User: The target is catechol 2,3-dioxygenase from Streptosporangiaceae.

Target sequence: MQAFLLLCDSAQPDLATGKIHMLGAGWSVTGPAVPPMTIAVFLRLSWSEASSPHEFSLDLVDDDGKPVTALSQEGDRPIQFSGNIGLDNAAQAAADENLRKIGLQSSFTVNVPPPPLNPGCHYKWAFTVDGEELSSIPFSIRPLPED

Starting binder: SLPAEVEIYQADDDDDAHLATLRLEAPDAPLDAFIDQAIDIAVSLINALFDGLIIDGIQTEEILDDDGDIAEVRVRIRARRDGREESFSIRIRL

Backbone model:
Amino acid sequence: MQAFLLLCDSAQPDLATGKIHMLGAGWSVTGPAVPPMTIAVFLRLSWSEASSPHEFSLDLVDDDGKPVTALSQEGDRPIQFSGNIGLDNAAQAAADENLRKIGLQSSFTVNVPPPPLNPGCHYKWAFTVDGEELSSIPFSIRPLPED
Amino acid sequence: SLPAEVEIYQADDDDDAHLATLRLEAPDAPLDAFIDQAIDIAVSLINALFDGLIIDGIQTEEILDDDGDIAEVRVRIRARRDGREESFSIRIRL
């Protein structure tokens, strides 16, 4: 199983074709006023991997590995997108022959309103599958200008 | 938002074929953003299974519980592949 992450200024899936339109992809430094951001996740699974469930999590963490939280109506919540991935046997049987040779290739985007990140600090998005970090992408927030 | 269960079907003339069940969670996201995310992932999986699929219609229906909160979102998808019509459905239970 392989994963690849990109940081974008914005991204929008094209639902008609299954492709992703990405704007401002590939940055590693932002701020000091933190903008909204989009994380594009690209997954590649073999069909044997895809036929059993896998737990995934995309988490925003600081450089100590602590979750970054945002205030919601229910209190502070981690900035996270998680779930499971798994196909029914009927889905594998229905898949086109051309796709069976290359496995399952899926992608998704996570749009994040400006997260509460501190100037001069370092963070990463970590993508975990079945309890192991499969991929991550670090980034930095510019320090405040000196007066 | 709290966990959602997402079920994906390929529509057939007589019976729907179940393709996948996903469970998704986004604690920091508002509900409308989370529903859109769930639809996007489900559509991405459909596109990953069928070569040359072109989706040309998506219809969404929200089903409310007794308190007026969204309990389920149903999505019907019309598509074409190799000159033939294909249909899919997505059910998001909250």

Model: Every structure and binding outcome here comes from computation, not from experiment.

User: The first trial is Leu22→Ala/Asp40→Ser/Ala48→Ser. Binder Leu22 rests on target Ile85, Asp40 on target Pro13, and Ala48 grazes target Leu99, Leu104 and Gln105. Does this compromise predicted binding?

Model: No, it roughly matches the start, which remains the parent sequence. Ala22 still reaches Ile85, Ser40 only brushes the target, and Ser48 meets Leu104 and hydrogen-bonds to Gln105's backbone. Binder Thr21 gains backbone pairing with target Gly86. Small gains and losses may cancel.

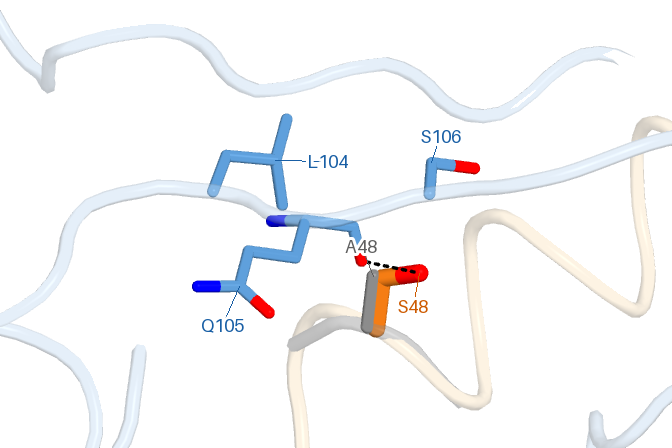
Ala48→Ser beside target Leu104, Gln105 and Ser106, with the old side chain gray, the new one orange and target residues blue. Throughout, dashed lines are the polar contacts of just the one model drawn; the discussion ignores those that don't recur across predictions.

User: Binder loop residue Asp51 touches target Asp96 and Leu99, hydrogen-bonding to Asp96 and Asn98. Which way does Asp51→Pro shift predicted affinity?

Model: Upward, making this the parent sequence. Pro51 gives up those hydrogen bonds but stays against Asp96 and Leu99, and the Thr21 pairing appears again. Removing a negative charge beside Asp96 probably relieves repulsion, and proline may stiffen the loop.

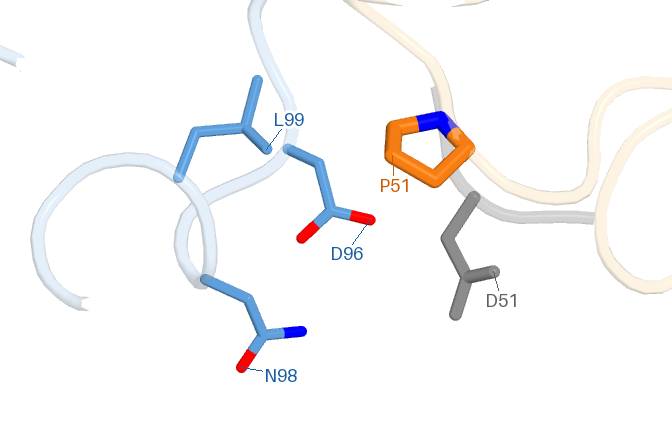
Asp51→Pro beside target Asp96, Asn98 and Leu99.

User: Binder Ile41 lies on target Phe81 and Phe108, Ala48 on target Leu104 and Ser106, and Ile54 skims target Ala16 and Thr17. If I introduce Ile41→Arg/Ala48→Val/Ile54→Gln, does binding go down?

Model: Yes, it is predicted to drop sharply. Arg41 leaves Phe81 for target Phe56, Val48 keeps only Leu104, and Gln54 has no lasting contact. Binder strand residues 19 to 21 also lose contacts. Burying a charge among aromatic rings is a plausible cause, though it isn't tested alone.

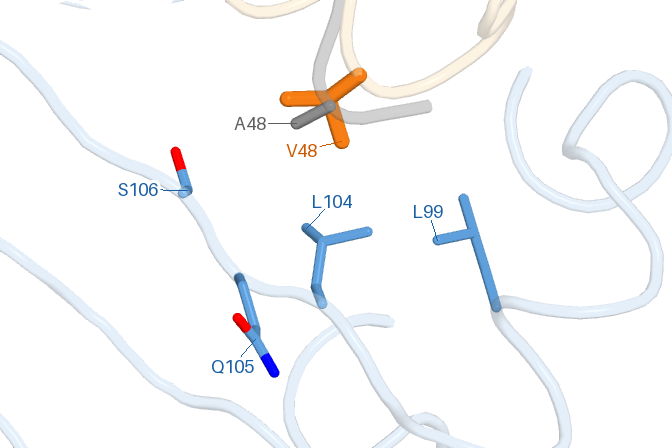
Ala48→Val beside target Leu99, Leu104, Gln105 and Ser106.

User: Binder Leu19 touches target Ala91 and pairs backbones with Asp88, Glu25 pairs with target Ser82, and Asp28 contacts target Pro78, Ile79 and Gln80. Would I regret ordering Leu19→Tyr/Glu25→Asn/Asp28→Met?

Model: Probably; modelled binding gets worse. Both pairings survive and Tyr19 adds target Ala90, but Met28 moves to target Ala70, Ser72 and Arg77. Its hydrogen bond to Gln80 goes, as does binder Leu49's backbone bond to target Asp96. These losses may outweigh the added packing.

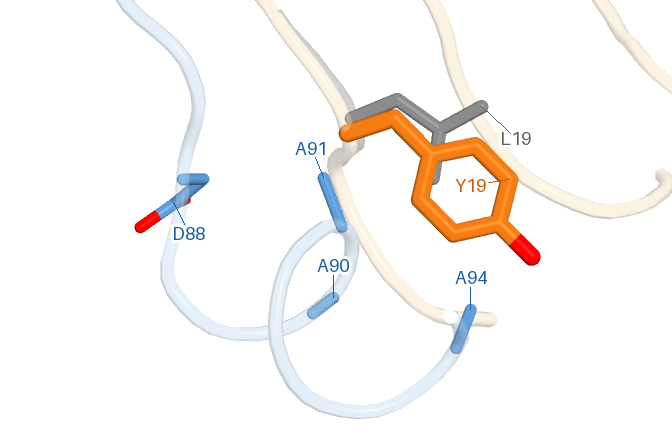
Leu19→Tyr beside target Asp88, Ala90, Ala91 and Ala94.

User: Binder Ala17, on a strand, just grazes target Ala90. Does Ala17→Ser sacrifice binding strength?

Model: No, predicted strength is preserved, and the parent sequence stays. Ser17 grazes Ala90 too, so its hydroxyl seems to add little at this fringe position.

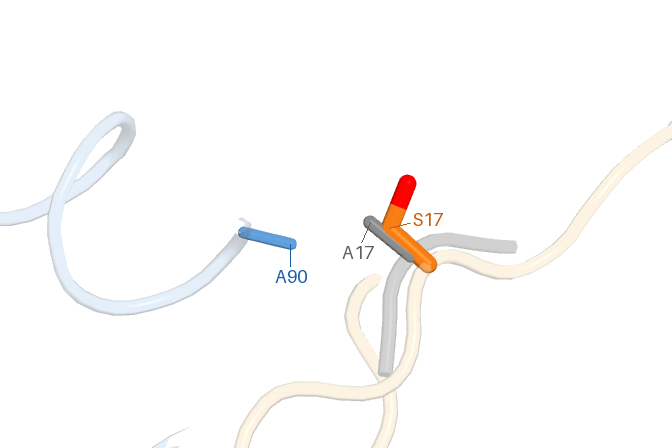
Ala17→Ser beside target Ala90.

User: Statement: Ala17→Gly, at that same light contact, would impair recognition of the target. True?

Model: True, according to the prediction. Gly17 loses touch with target Ala90. So faint a contact hardly explains the decline; more likely, glycine's flexibility loosens the binder strand.

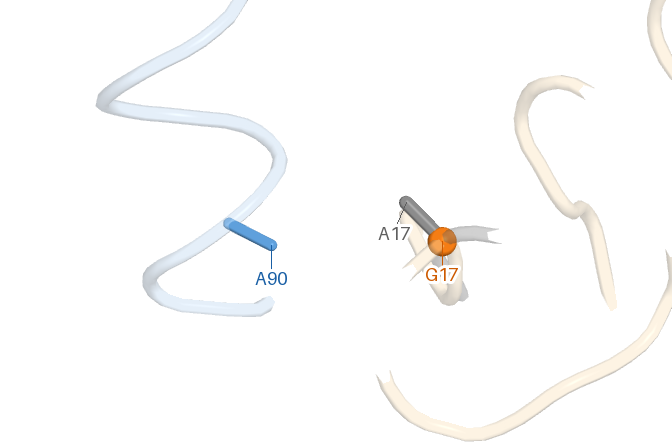
Ala17→Gly beside target Ala90.

User: Binder Leu22 sits on target Ile85, Asp28 on target residues 78 to 80, and Ile58 on target Leu15. Does Leu22→Tyr/Asp28→Glu/Ile58→Lys compromise binding relative to the parent sequence?

Model: Yes, computed binding is weaker. Tyr22 shifts to target Asn84, Glu28 retains only Ile79, and Lys58 scarcely reaches Leu15. Binder Val43 also leaves Leu15, and Thr21's pairing disappears. Poorer hydrophobic cover of Leu15 and Ile85 may be responsible.

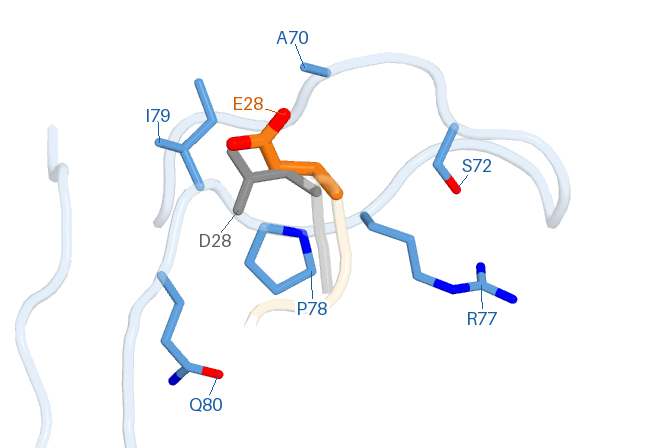
Asp28→Glu near target Arg77, Pro78, Ile79 and Gln80.

User: Ala48, on the binder helix, nestles against target Leu104 and Ser106. Which direction do you predict for affinity with Ala48→Gln?

Model: Downward; affinity likely drops. Gln48 hydrogen-bonds to target Ser106 and Ser107's backbone but abandons Leu104, while binder Ile55 comes off target Leu15. The site seems to suit a small residue, and new hydrogen bonds need not repay lost packing.

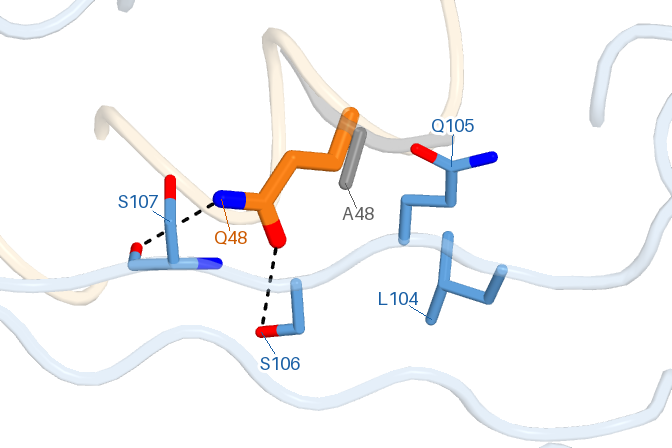
Ala48→Gln beside target Leu104, Gln105, Ser106 and Ser107.

User: Binder Gln10 brushes target Ala94, Asp28 contacts target residues 78 to 80, and Asn47 touches target Gly18. With Gln10→Asn/Asp28→Val/Asn47→His, does binding go down?

Model: No, it is expected to hold steady, so nothing carries forward. His47 hydrogen-bonds to the backbones of target Leu15, Thr17 and Gly18. Asn10 loses contact, however, and Val28 gives up the bond to Gln80, possibly offsetting a gain.

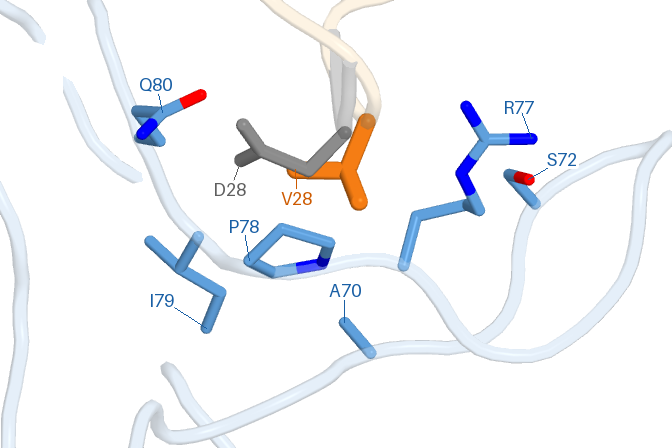
Asp28→Val near target Ala70, Arg77, Ile79 and Gln80.

User: Binder His18 hydrogen-bonds to target Asp88, Ile54 skims target Ala16 and Thr17, and Ile55 lies on target Leu15 and Ala16. Is His18→Arg/Ile54→Val/Ile55→Val an order I'd regret?

Model: Not really; predicted binding is about unchanged, and the parent sequence stands. Arg18 forms a salt bridge with Asp88, and Val54 barely meets Ala16. Val55 keeps its backbone pairing with Ala16 but loses Leu15. The salt bridge may simply substitute for histidine's hydrogen bond.

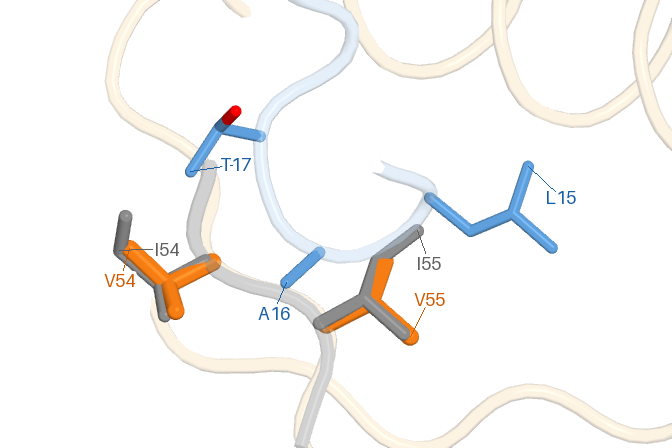
Ile54→Val and Ile55→Val beside target Leu15, Ala16 and Thr17.

User: Binder Leu22 touches target Ile85, Ser44 hydrogen-bonds to target Ser107's backbone, and Asn47 touches target Gly18. Does Leu22→Met/Ser44→Gln/Asn47→His sacrifice binding strength?

Model: No, modelled strength improves, and all three mutations join the parent sequence. Met22 stays on Ile85. The longer Gln44 reaches target Pro13 and hydrogen-bonds to both Gly18 and Ser107, while His47 again bonds to the backbones of Leu15, Thr17 and Gly18. This polar network probably helps, but no single mutation can be credited, and His47 brought no net gain in its earlier combination.

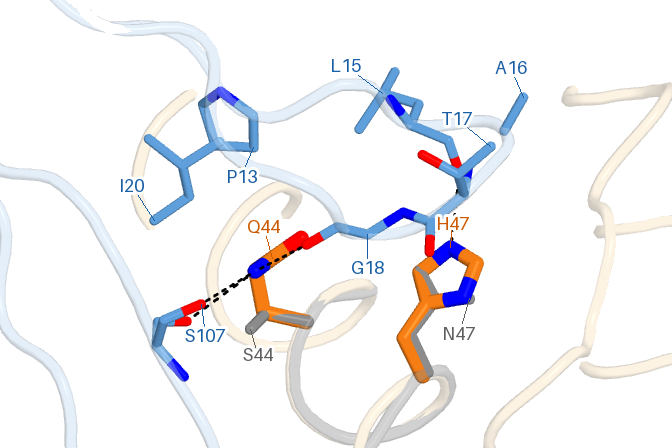
Ser44→Gln and Asn47→His near target Pro13, Leu15, Thr17, Gly18 and Ser107.

User: Binder loop residue Phe50 leans on target Ala94. Statement: Phe50→Leu would impair recognition. True?

Model: Not true; predicted recognition stays steady, and the parent keeps Phe50. Leu50 settles on neighboring target Ala95, suggesting that an aromatic ring is unnecessary here.

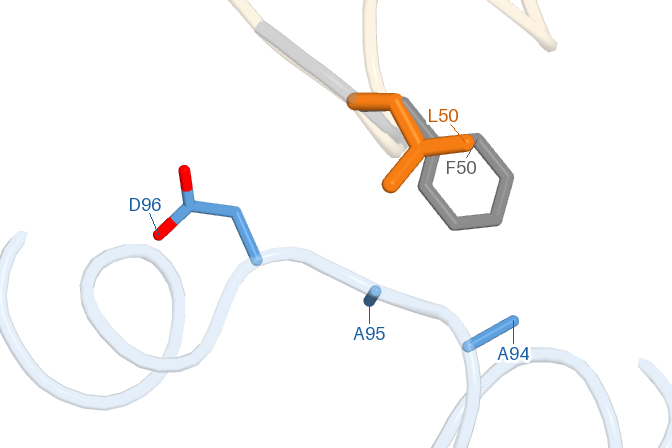
Phe50→Leu beside target Ala94, Ala95 and Asp96.

User: Binder Leu19 covers target Ala91 while pairing backbones with Asp88. Does Leu19→Glu compromise binding?

Model: Yes, severely in the prediction. Glu19 keeps both contacts and even hydrogen-bonds to Ala91's backbone, but binder Leu45 loses target Leu87, and more distant packing slips too. A carboxylate is probably costly on this nonpolar patch, especially near the acidic Asp88.

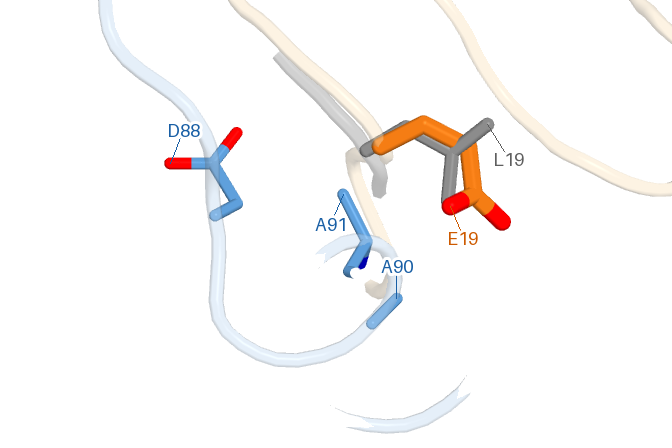
Leu19→Glu beside target Asp88, Ala90 and Ala91.

User: Binder Ala17 grazes target Ala90, Glu25 pairs with target Ser82, and Leu45 touches target Leu87. Which way does Ala17→Leu/Glu25→Tyr/Leu45→Ile move affinity?

Model: Neither way; it is likely unchanged, so the parent sequence stays. Leu17 makes no stable contact, Tyr25 keeps the pairing, and Ile45 switches to target Ile85. Backbone pairing can accept different side chains, and position 45 remains hydrophobic, which may explain the tolerance.

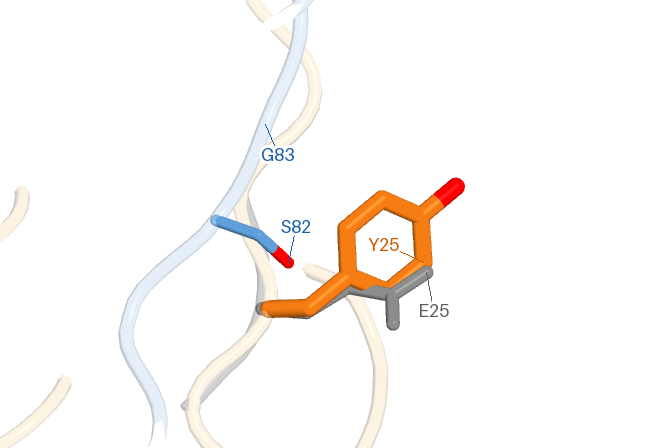
Glu25→Tyr beside target Ser82 and Gly83.

User: Binder His18 hydrogen-bonds to target Asp88, Glu25 pairs with target Ser82, and Leu49 touches target Leu87 and pairs with Asp96. If I make His18→Phe/Glu25→Leu/Leu49→Val, does binding fall?

Model: Yes, the predicted fall is large. Phe18 cannot hydrogen-bond to Asp88, and Leu25 pairs with target Gln80 instead, while Val49 keeps its contacts and adds target Ala95. Binder Ala20, Thr21 and Leu24 lose contacts too. The strand appears to shift, though which mutation drives that is unresolved.

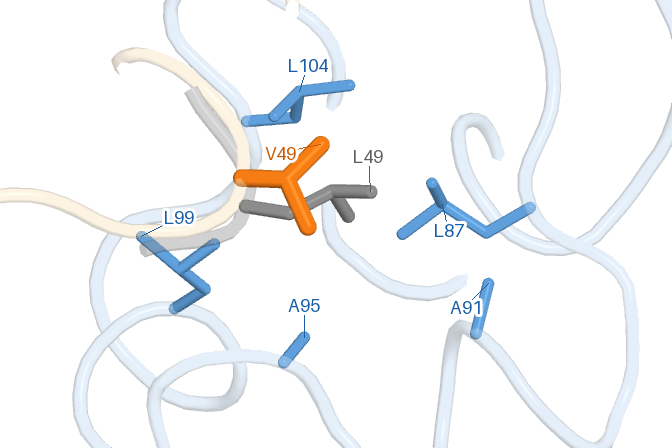
Leu49→Val near target Leu87, Ala95, Leu99 and Leu104.

User: Binder Ile54 only skims target Ala16 and Thr17. Would I regret Ile54→Trp, binding-wise?

Model: Not really; computed binding is about the same, and Ile54 stays. Trp54 lies more fully against both residues, but covering this probably exposed loop seems to earn little.

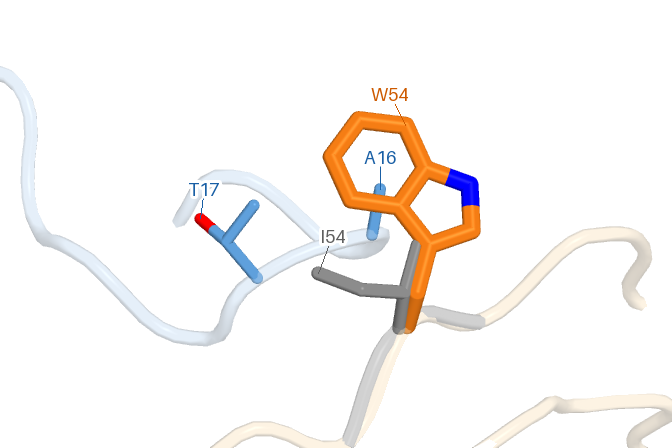
Ile54→Trp beside target Ala16 and Thr17.

User: Binder Ala20 and Leu49 touch target Leu87, and Phe50 touches target Ala94. Does Ala20→Ser/Leu49→Ile/Phe50→Asp sacrifice binding strength?

Model: No, predicted strength is preserved, with no change of parent. Ser20 hydrogen-bonds to target Gly86's backbone, and Ile49 holds Leu87 and adds target Ala95. Yet Asp50 sits near the like-charged target Asp96, and binder Thr21, Met22 and Leu24 lose contacts. The contacts don't explain the even result.

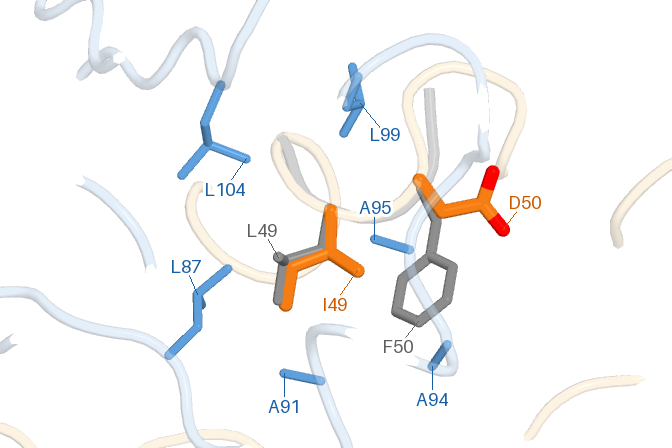
Leu49→Ile and Phe50→Asp near target Leu87, Ala94 and Ala95.

User: Which design is best overall, and what does this target want?

Model: The best carries Leu22→Met/Ser44→Gln/Asn47→His/Asp51→Pro. It is predicted to bind far better than the start, with a confidently modelled interface.

Final binder: SLPAEVEIYQADDDDDAHLATMRLEAPDAPLDAFIDQAIDIAVQLIHALFPGLIIDGIQTEEILDDDGDIAEVRVRIRARRDGREESFSIRIRL

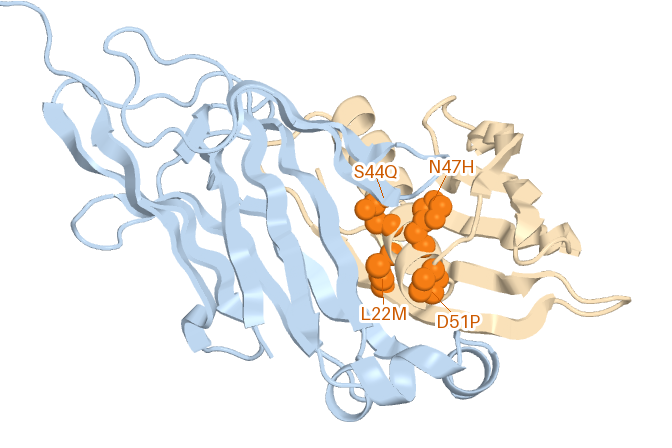
The whole final complex, with the target pale blue, the binder pale orange and side chains that differ from the start as orange spheres.

The predictions favor a binder strand whose residues 19, 21, 23 and 25 pair backbones with target Asp88, Gly86, Asn84 and Ser82. Around it, they favor nonpolar side chains: binder Leu19 on target Ala91, Met22 on Ile85, Leu24 and Ile41 on Phe81, Leu45 and Leu49 on Leu87, and Val43 and Ile58 on Leu15.

Polar groups look most useful where they find partners, as binder Gln44 and His47 do along the target backbone, and histidine or arginine at 18 does with Asp88. Binder position 48 appears best kept small, and proline is preferred over aspartate at 51. Position 54 tolerates very different sizes.

The clearest things to avoid, each predicted to weaken binding alone, are glutamate at binder position 19, glycine at 17 and glutamine at 48. Arginine at 41, phenylalanine at 18 and lysine at 58 are suspect, but appear only in combinations.